Nanobody variants against a Vibrio exonuclease domain-containing protein

The site on this exonuclease domain-containing protein from Vibrio poses a mixed chemical problem. Its helices and loops set nonpolar valine, methionine and proline beside charged side chains, amides and exposed backbone. A binder has to cover the greasy parts while compensating the polar groups for the water they lose. None of these nanobodies has been made or assayed, and every structure and outcome is a computed prediction.

Target sequence: MSNKDNYLVIDLEMTCEETTPKGYVPEIIQIGIVELNAQGSLVSEKMLFVKPTINQVSAFCTKLTGVTPKQVKSASPLVMVMNTLVKYGIKNKKLVFWGVDNLQFQNECELKGIDVPISTSIINLSLVHSALMGTNQKIKLNDALKQWGITPEGKAHDALVDAKNTAKLFTKLIGVANNINKQQGE

Starting nanobody: EVQLVESGGGLVQPGGSLRLSCAASGFISRYSVMSWVRQAPGKGLEWVSYINIKNGYINYADSVKGRFTISRDNSKNTLYLQMNSLRAEDTASYYCARLNNYNPDDDVWGQGTLVTVSS

Co-folded model of the target and the binder:
Amino acid sequence: MSNKDNYLVIDLEMTCEETTPKGYVPEIIQIGIVELNAQGSLVSEKMLFVKPTINQVSAFCTKLTGVTPKQVKSASPLVMVMNTLVKYGIKNKKLVFWGVDNLQFQNECELKGIDVPISTSIINLSLVHSALMGTNQKIKLNDALKQWGITPEGKAHDALVDAKNTAKLFTKLIGVANNINKQQGE
Amino acid sequence: EVQLVESGGGLVQPGGSLRLSCAASGFISRYSVMSWVRQAPGKGLEWVSYINIKNGYINYADSVKGRFTISRDNSKNTLYLQMNSLRAEDTASYYCARLNNYNPDDDVWGQGTLVTVSS
């Protein structure tokens, strides 16, 4: 069972500062993953902490993301976490992001000398949503959820919470497409 | 089939030094990451250091920076960990690993070598 038809809905939390220093290099510190089958039904949920090797997790970053220095101190670095993500199917499954978090994977792995086996089947759900709503405006995930009658769950900027909420929106959109296909097939 | 055999562990006093070796039997691909990982008694695994074979990128856990040095000798197919200024909290079984991020089913781990830092 390769599950190549399944989706991985992914959200990242990164190191951050209230005032970003010149030359700042953000690092992944939390990865939330929701796996959906081709019909949009929940298959699994995973959450991983990642040890940053350039930055510290600041008090500001903890306040924003909930990720503490203690949680990342005991975590594996990105090179080892990528092994786990390949086992979850990040190389072969269809990836869904709210925005362009896939670029953070690419940039950070290149910097750290990690060969990146990330799937090229990538959906930017933020862009898909903007196109469907006929707007050029970027909106926050929670505002998009409200437009579709979905109450956001949990605290924003937690990677698993945000991945779960992204998956809810994605599942809603799959449902709309399925209704169109049924009407056309009778 | 690649095998990894660690050696060089033992008993050492605080402030002392040890050099661990990891001999590989077989080909180490350019796409490999060679890593040292340790496990203190009754604790989980803790990453120590890695070197990417393709580009030579090296990194260390904060707990060992400035004290430990990872290196390799291509002619001997051997990875090293030079450990200086050892502390009691460095007491652990040390494992060498060859990681393949492209295909983790090809990951190889050694059996480990015990380092005890004690008065």

Numbering runs sequentially along each chain and follows no antibody scheme. Every swap is made in the binder, and each candidate is compared with the baseline, the best design so far.

Candidate 1. With serine in place of Tyr31 and tryptophan in place of Val33, predicted affinity decreases. Both sit in CDR1, the first binding loop, where Tyr31 only grazes target Asp115 and Val33 rests against target Val79. The candidate has no reliable modelled pose, and neither swap can be blamed alone.

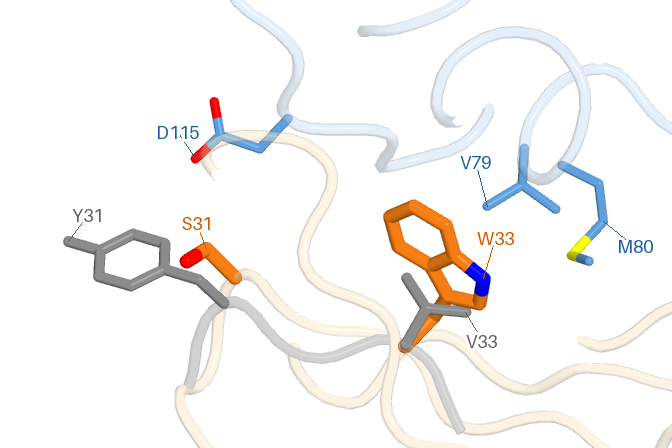
Serine in place of Tyr31 and tryptophan in place of Val33, with old side chains gray, new ones orange, and target Val79, Met80 and Asp115 blue. The close-ups each come from a single predicted structure, whose polar contacts are dashed; the text counts only contacts that most of the models share.

Candidate 2. Glutamine in place of Tyr50 ranks worse. This CDR2 tyrosine does two jobs, lying against target Val79 and hydrogen bonding to the backbone of target Lys112. Glutamine's placement is uncertain, but a flexible amide is probably a poor substitute for a broad ring with a firmly positioned hydroxyl.

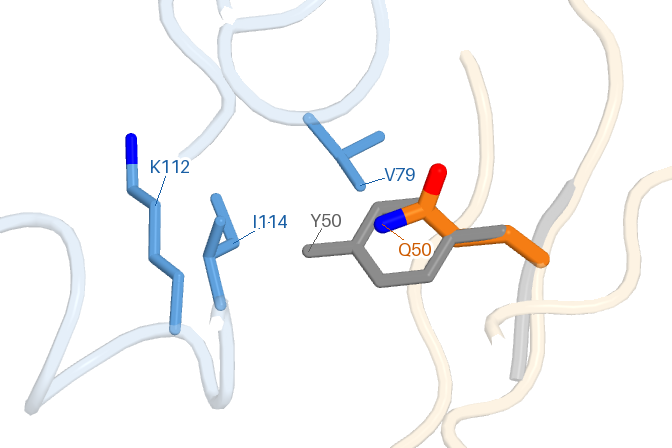
Glutamine in place of Tyr50, overlaid on the baseline pose with target Val79, Lys112 and Ile114.

Candidate 3. Tyrosine in place of Val33 leaves predicted affinity about the same. The ring keeps the contact with target Val79, reaches target Ile114 and hydrogen bonds to the backbone of target Asp115. Elsewhere, binder Asn101 loses its bond to the Val79 backbone, and binder Pro104 loses contact with target Asn83. Gains and losses appear to cancel, and the baseline keeps valine.

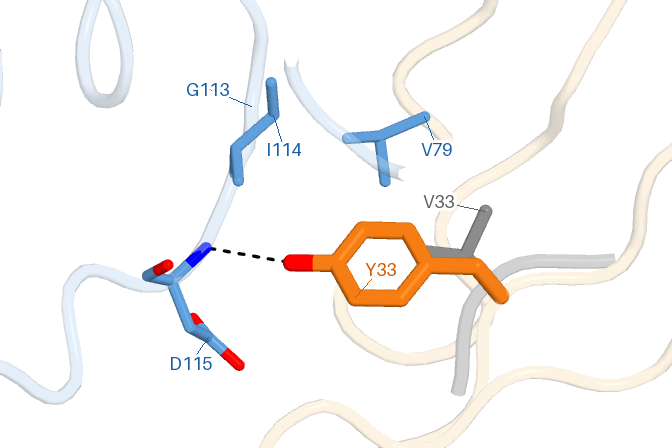
Tyrosine in place of Val33, with target Val79, Gly113, Ile114 and Asp115.

Candidate 4. Serine in place of Asn100, in CDR3, ranks worse. The asparagine makes only glancing contact with target Asn83, and the variant cannot be placed with confidence, so the contacts do not explain the loss.

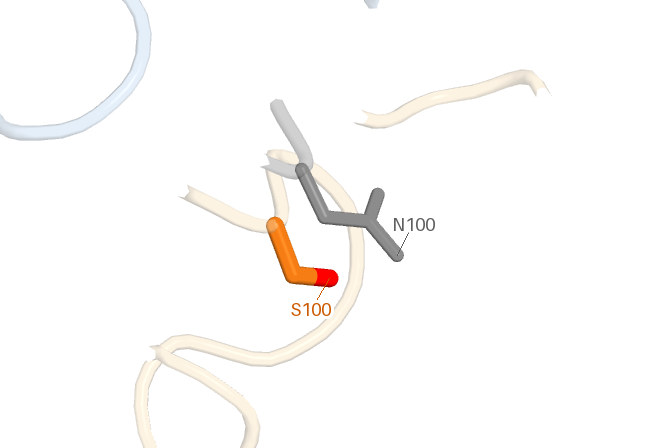
Serine in place of Asn100, with no target residue near enough to draw.

Candidate 5. Leucine in place of Asn59, together with serine in place of Leu99, decreases predicted affinity. In CDR2, Asn59 touches and hydrogen bonds to target Thr53, while Leu99 in CDR3 meets target Met80. No dependable pose emerges. Either swap could hurt, since a leucine side chain cannot hydrogen bond and serine offers methionine little nonpolar surface.

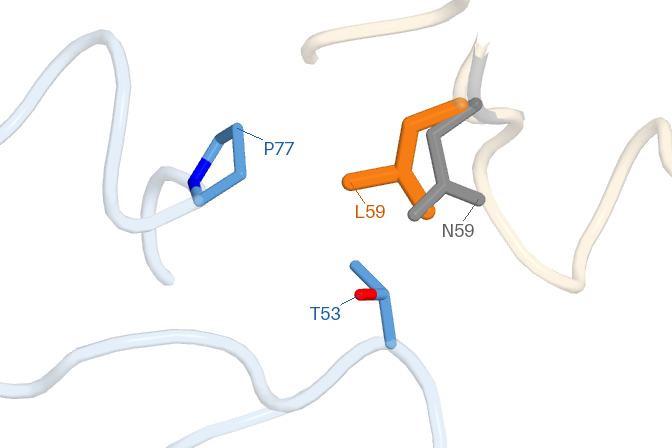
Leucine in place of Asn59, overlaid on the baseline pose with target Thr53 and Pro77.

Candidate 6. With arginine in place of Tyr50, the design ranks worse. Its geometry is unresolved, but like glutamine, arginine removes the ring that covers target Val79 and presents a hydroxyl to the target's Lys112 backbone. Being able to donate hydrogen bonds is apparently not enough here.

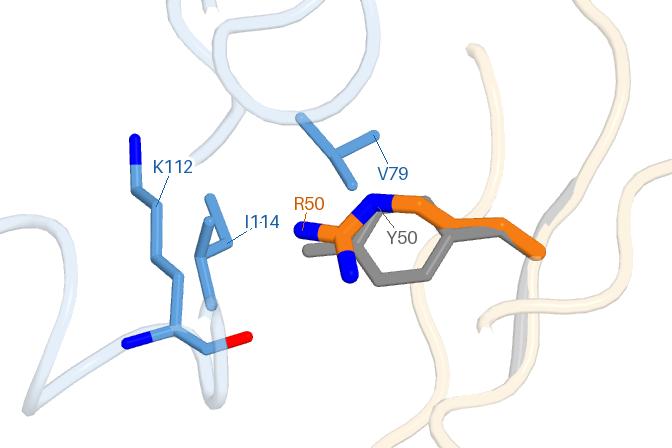
Arginine in place of Tyr50, overlaid on the baseline pose with target Val79, Lys112 and Ile114.

Candidate 7. Valine in place of Tyr102 decreases predicted affinity. This CDR3 tyrosine leans on target Pro117, and its backbone hydrogen bonds to target Lys91. Valine has the same backbone groups but may be too short to cover the proline, although there is no trustworthy pose to confirm this.

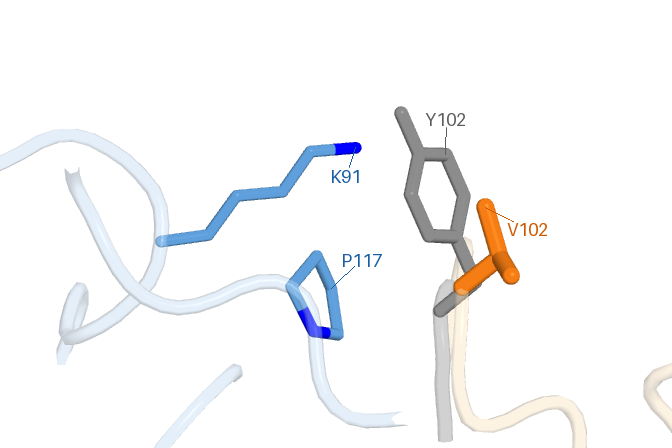
Valine in place of Tyr102, with target Lys91 and Pro117.

Candidate 8. Glutamate in place of Lys54, paired with arginine in place of Leu99, ranks worse. Lys54 in CDR2 forms a salt bridge with target Asp115, which glutamate would be expected to repel. Arginine would bring a charge to the nonpolar contact with target Met80. The pose is uncertain, and either mismatch could be responsible.

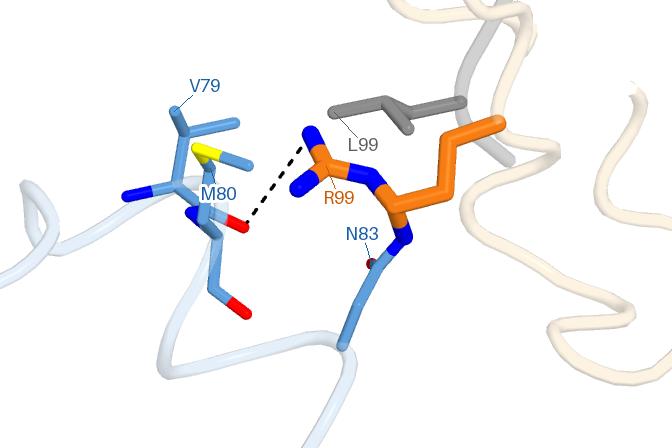
Arginine in place of Leu99, with target Val79, Met80 and Asn83.

Candidate 9. With tryptophan in place of Pro104, predicted affinity decreases. The proline fits against Asn83, Val86 and Lys87 on a target helix, whereas tryptophan yields no clear pose. Exchanging a compact ring that restrains the backbone for a bulky indole may disturb both the fit and the shape of CDR3.

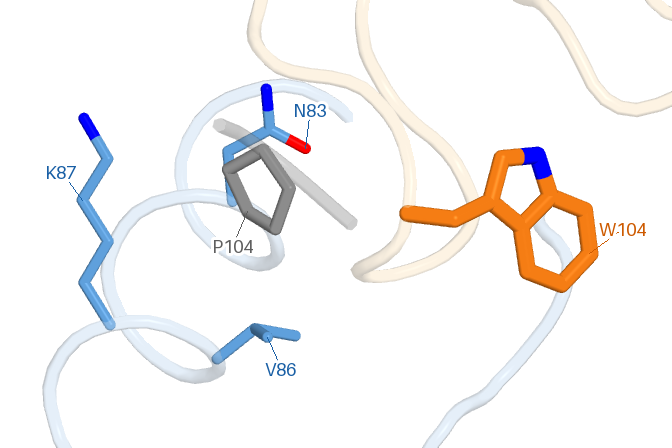
Tryptophan in place of Pro104, overlaid on the baseline pose with target Asn83, Val86 and Lys87.

Candidate 10. With arginine in place of Lys54, predicted affinity increases. Both residues form a salt bridge with target Asp115, so the kind of contact is unchanged. Arginine's flat guanidinium group can meet both oxygens of a carboxylate, which may make it the better partner. Arg54 joins the baseline.

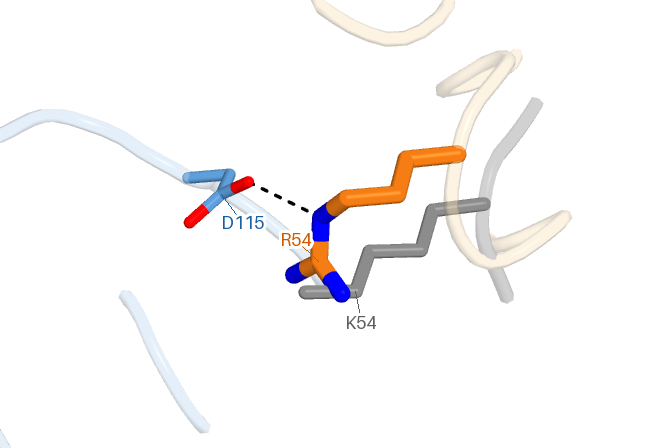
Arginine in place of Lys54, with target Asp115.

Candidate 11. Threonine in place of Asn55, combined with glutamate in place of Asn101, ranks far worse. In the current baseline, Asn55 of CDR2 just brushes target Gly113, while Asn101 of CDR3 hydrogen bonds to target Asn83 and touches target Val116. A new negative charge near target Asp115 is a plausible cause, but the pose is unreliable and neither swap is tried alone.

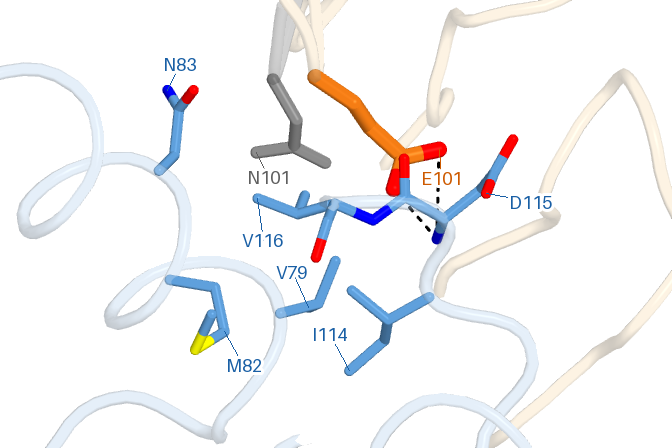
Glutamate in place of Asn101, with target residues including Asn83, Asp115 and Val116.

Candidate 12. Valine in place of Tyr102, now alongside Arg54, decreases predicted affinity sharply. The baseline's tyrosine still rests on target Pro117, and valine again gives no convincing pose. Arg54 evidently does not make up for the shorter side chain.

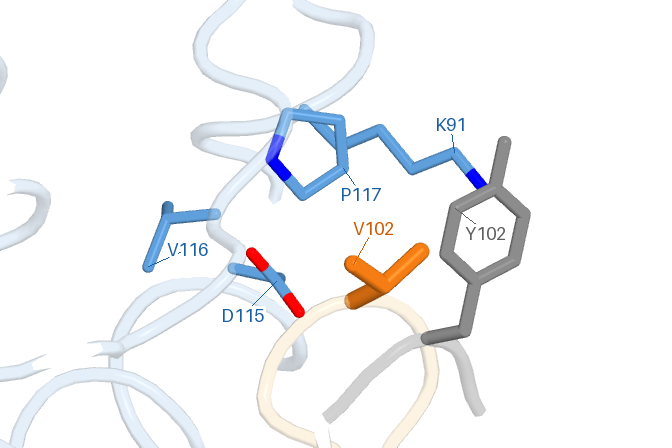
Valine in place of Tyr102, with target Lys91, Asp115, Val116 and Pro117.

Candidate 13. Valine in place of Leu99 ranks worse. Like leucine, it touches target Met80, but the binder's framework residue Trp47 loses its own contact with that methionine. Leucine's extra length may let the two binder residues close around Met80 together.

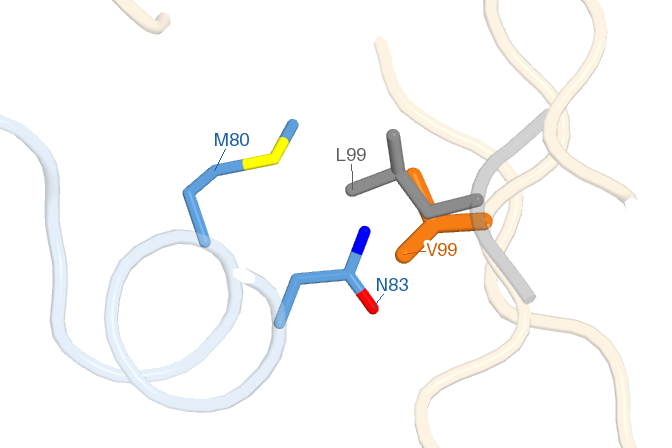
Valine in place of Leu99, with target Met80 and Asn83.

Candidate 14. Isoleucine in place of Tyr102, together with asparagine in place of Asp107, ranks far better. In this model Ile102 shows a backbone hydrogen bond to target Lys91 instead of tyrosine's contact with target Pro117. Asn107, also in CDR3, keeps aspartate's hydrogen bond to target Asn83, which gains a bond from the backbone of binder Asn100 and loses one from binder Asn101. A neutral amide may be cheaper to bury than a carboxylate, or the loop may settle better, but the credit cannot be divided. Both swaps are carried forward.

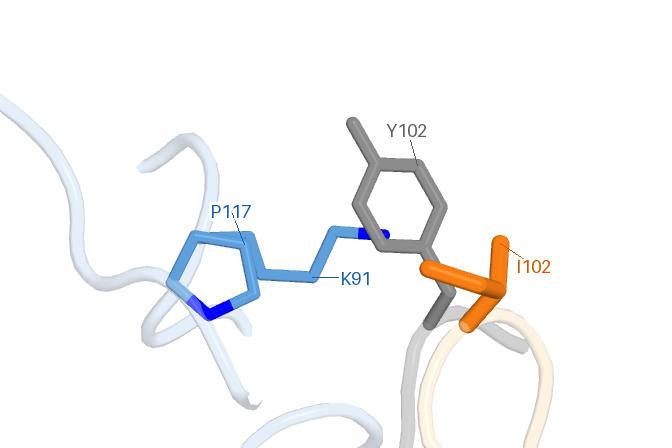
Isoleucine in place of Tyr102, with target Lys91 and Pro117.

Candidate 15. With leucine in place of Val33 and tryptophan in place of Pro104, predicted affinity decreases greatly. The swaps alter the binder's partners for target Val79 and for target Asn83, Val86 and Lys87, and the new contacts cannot be assigned. Tryptophan is a suspect given candidate 9, though leucine may contribute.

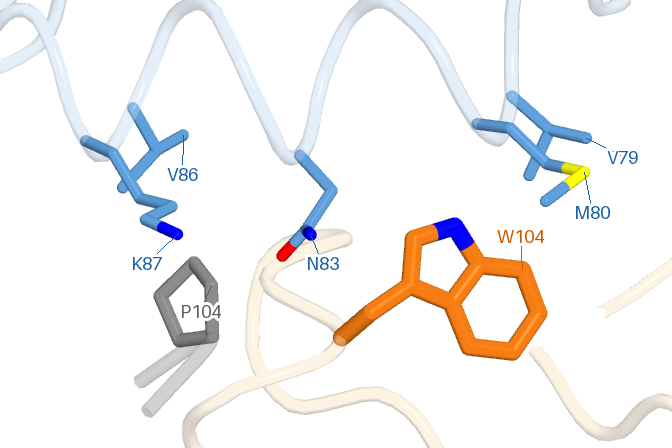
Tryptophan in place of Pro104, with target Val79, Met80, Asn83, Val86 and Lys87.

Candidate 16. Isoleucine in place of Val33, paired with methionine in place of Asn107, ranks far worse. Methionine cannot reproduce the amide's hydrogen bond to target Asn83, and isoleucine may sit differently against target Val79. With two swaps and no firm pose, the cause stays open.

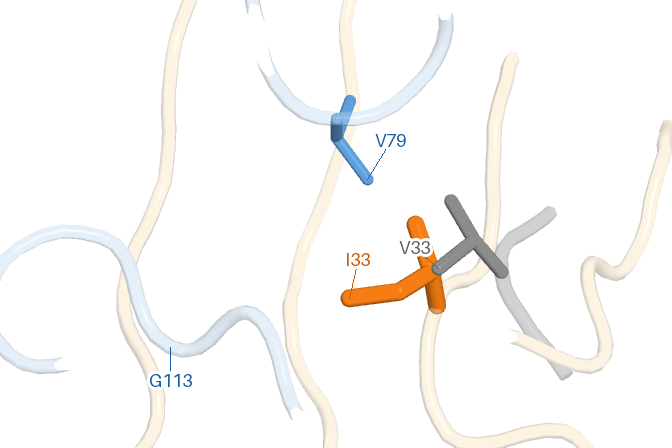
Isoleucine in place of Val33, with target Val79 and Gly113.

Candidate 17. Histidine in place of Tyr31 increases predicted affinity. Neither side chain holds a consistent contact with the target. Elsewhere, binder Asn101 gains a hydrogen bond to target Asp115, while binder Asn59 loses its close packing against target Thr53. The benefit is probably indirect, by a route the contacts do not reveal. His31 enters the baseline.

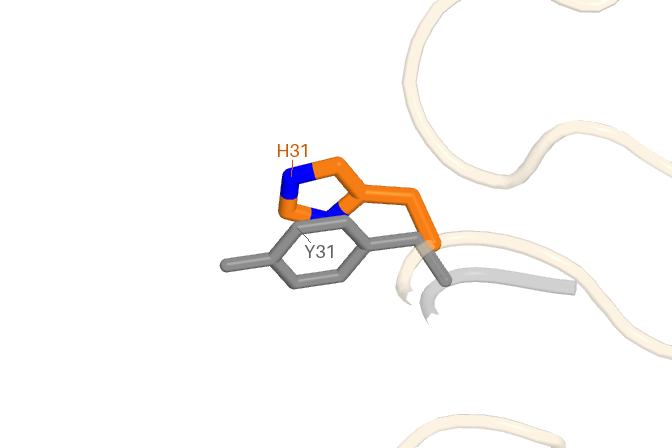
Histidine in place of Tyr31, with no target residue near enough to draw.

Candidate 18. Lysine in place of Tyr50 ranks far worse. No credible pose shows what replaces the contacts with target Val79 and the Lys112 backbone. As with glutamine and arginine, loss of the ring and its hydroxyl is the likely cause, since positive charge alone would not explain the glutamine result.

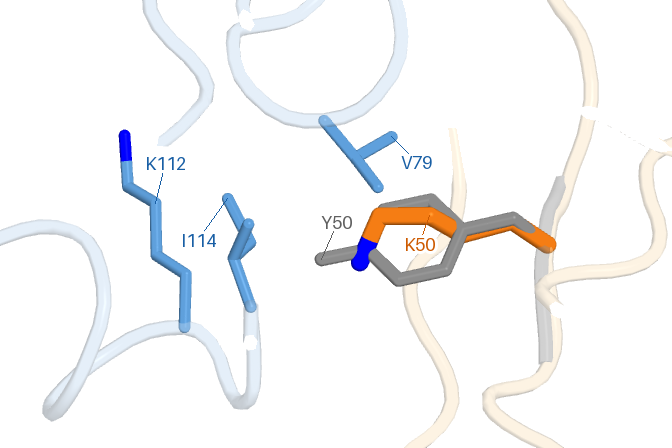
Lysine in place of Tyr50, overlaid on the baseline pose with target Val79, Lys112 and Ile114.

The best design overall is candidate 17, which carries His31, Arg54, Ile102 and Asn107. It ranks far better than the start, and its interface is predicted with confidence.

Final nanobody: EVQLVESGGGLVQPGGSLRLSCAASGFISRHSVMSWVRQAPGKGLEWVSYINIRNGYINYADSVKGRFTISRDNSKNTLYLQMNSLRAEDTASYYCARLNNINPDDNVWGQGTLVTVSS

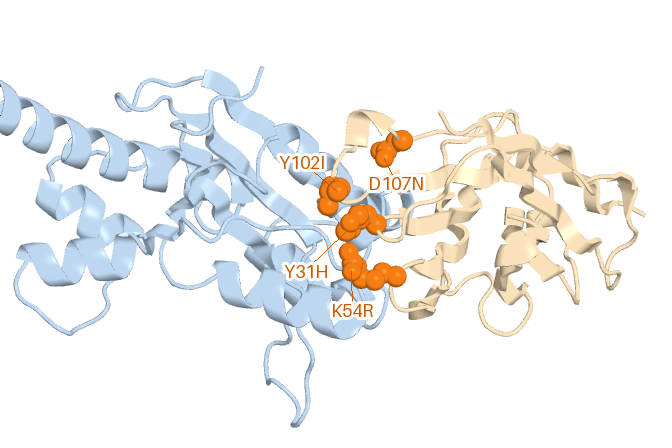
The whole final complex, with the target pale blue, the binder pale orange and the side chains that differ from the start as orange spheres.

The predictions favor a binder that covers this target's nonpolar patches with nonpolar or aromatic side chains. Binder Val33 and Tyr50 meet target Val79, binder Trp47 and Leu99 share target Met80, and the compact binder Pro104 fits against the helix. In the final model binder Ile102 lies on target Pro117, though its benefit is seen only together with Asn107.

Around these contacts, the models favor matched polar partners. Target Asp115 takes a positive charge at binder position 54, preferably arginine, and hydrogen bonds from binder Asn52 and Asn101. Target Asn83 pairs with the binder's Asn107 and Asn100 backbone, and target Thr53 with binder Asn59. The target backbone at Lys112 and Gly113 bonds to binder Tyr50, Asn52 and Asn55. Histidine is favored over tyrosine at binder position 31 despite having no steady contact.

Single swaps in the binder argue against flexible polar replacements for Tyr50, valine at 99 or 102, serine at 100 and tryptophan at 104. Less certainly, paired swaps suggest that predicted affinity also suffers from acidic residues near target Asp115, polar residues facing target Met80, and nonpolar replacements for the binder's amides at 59 and 107.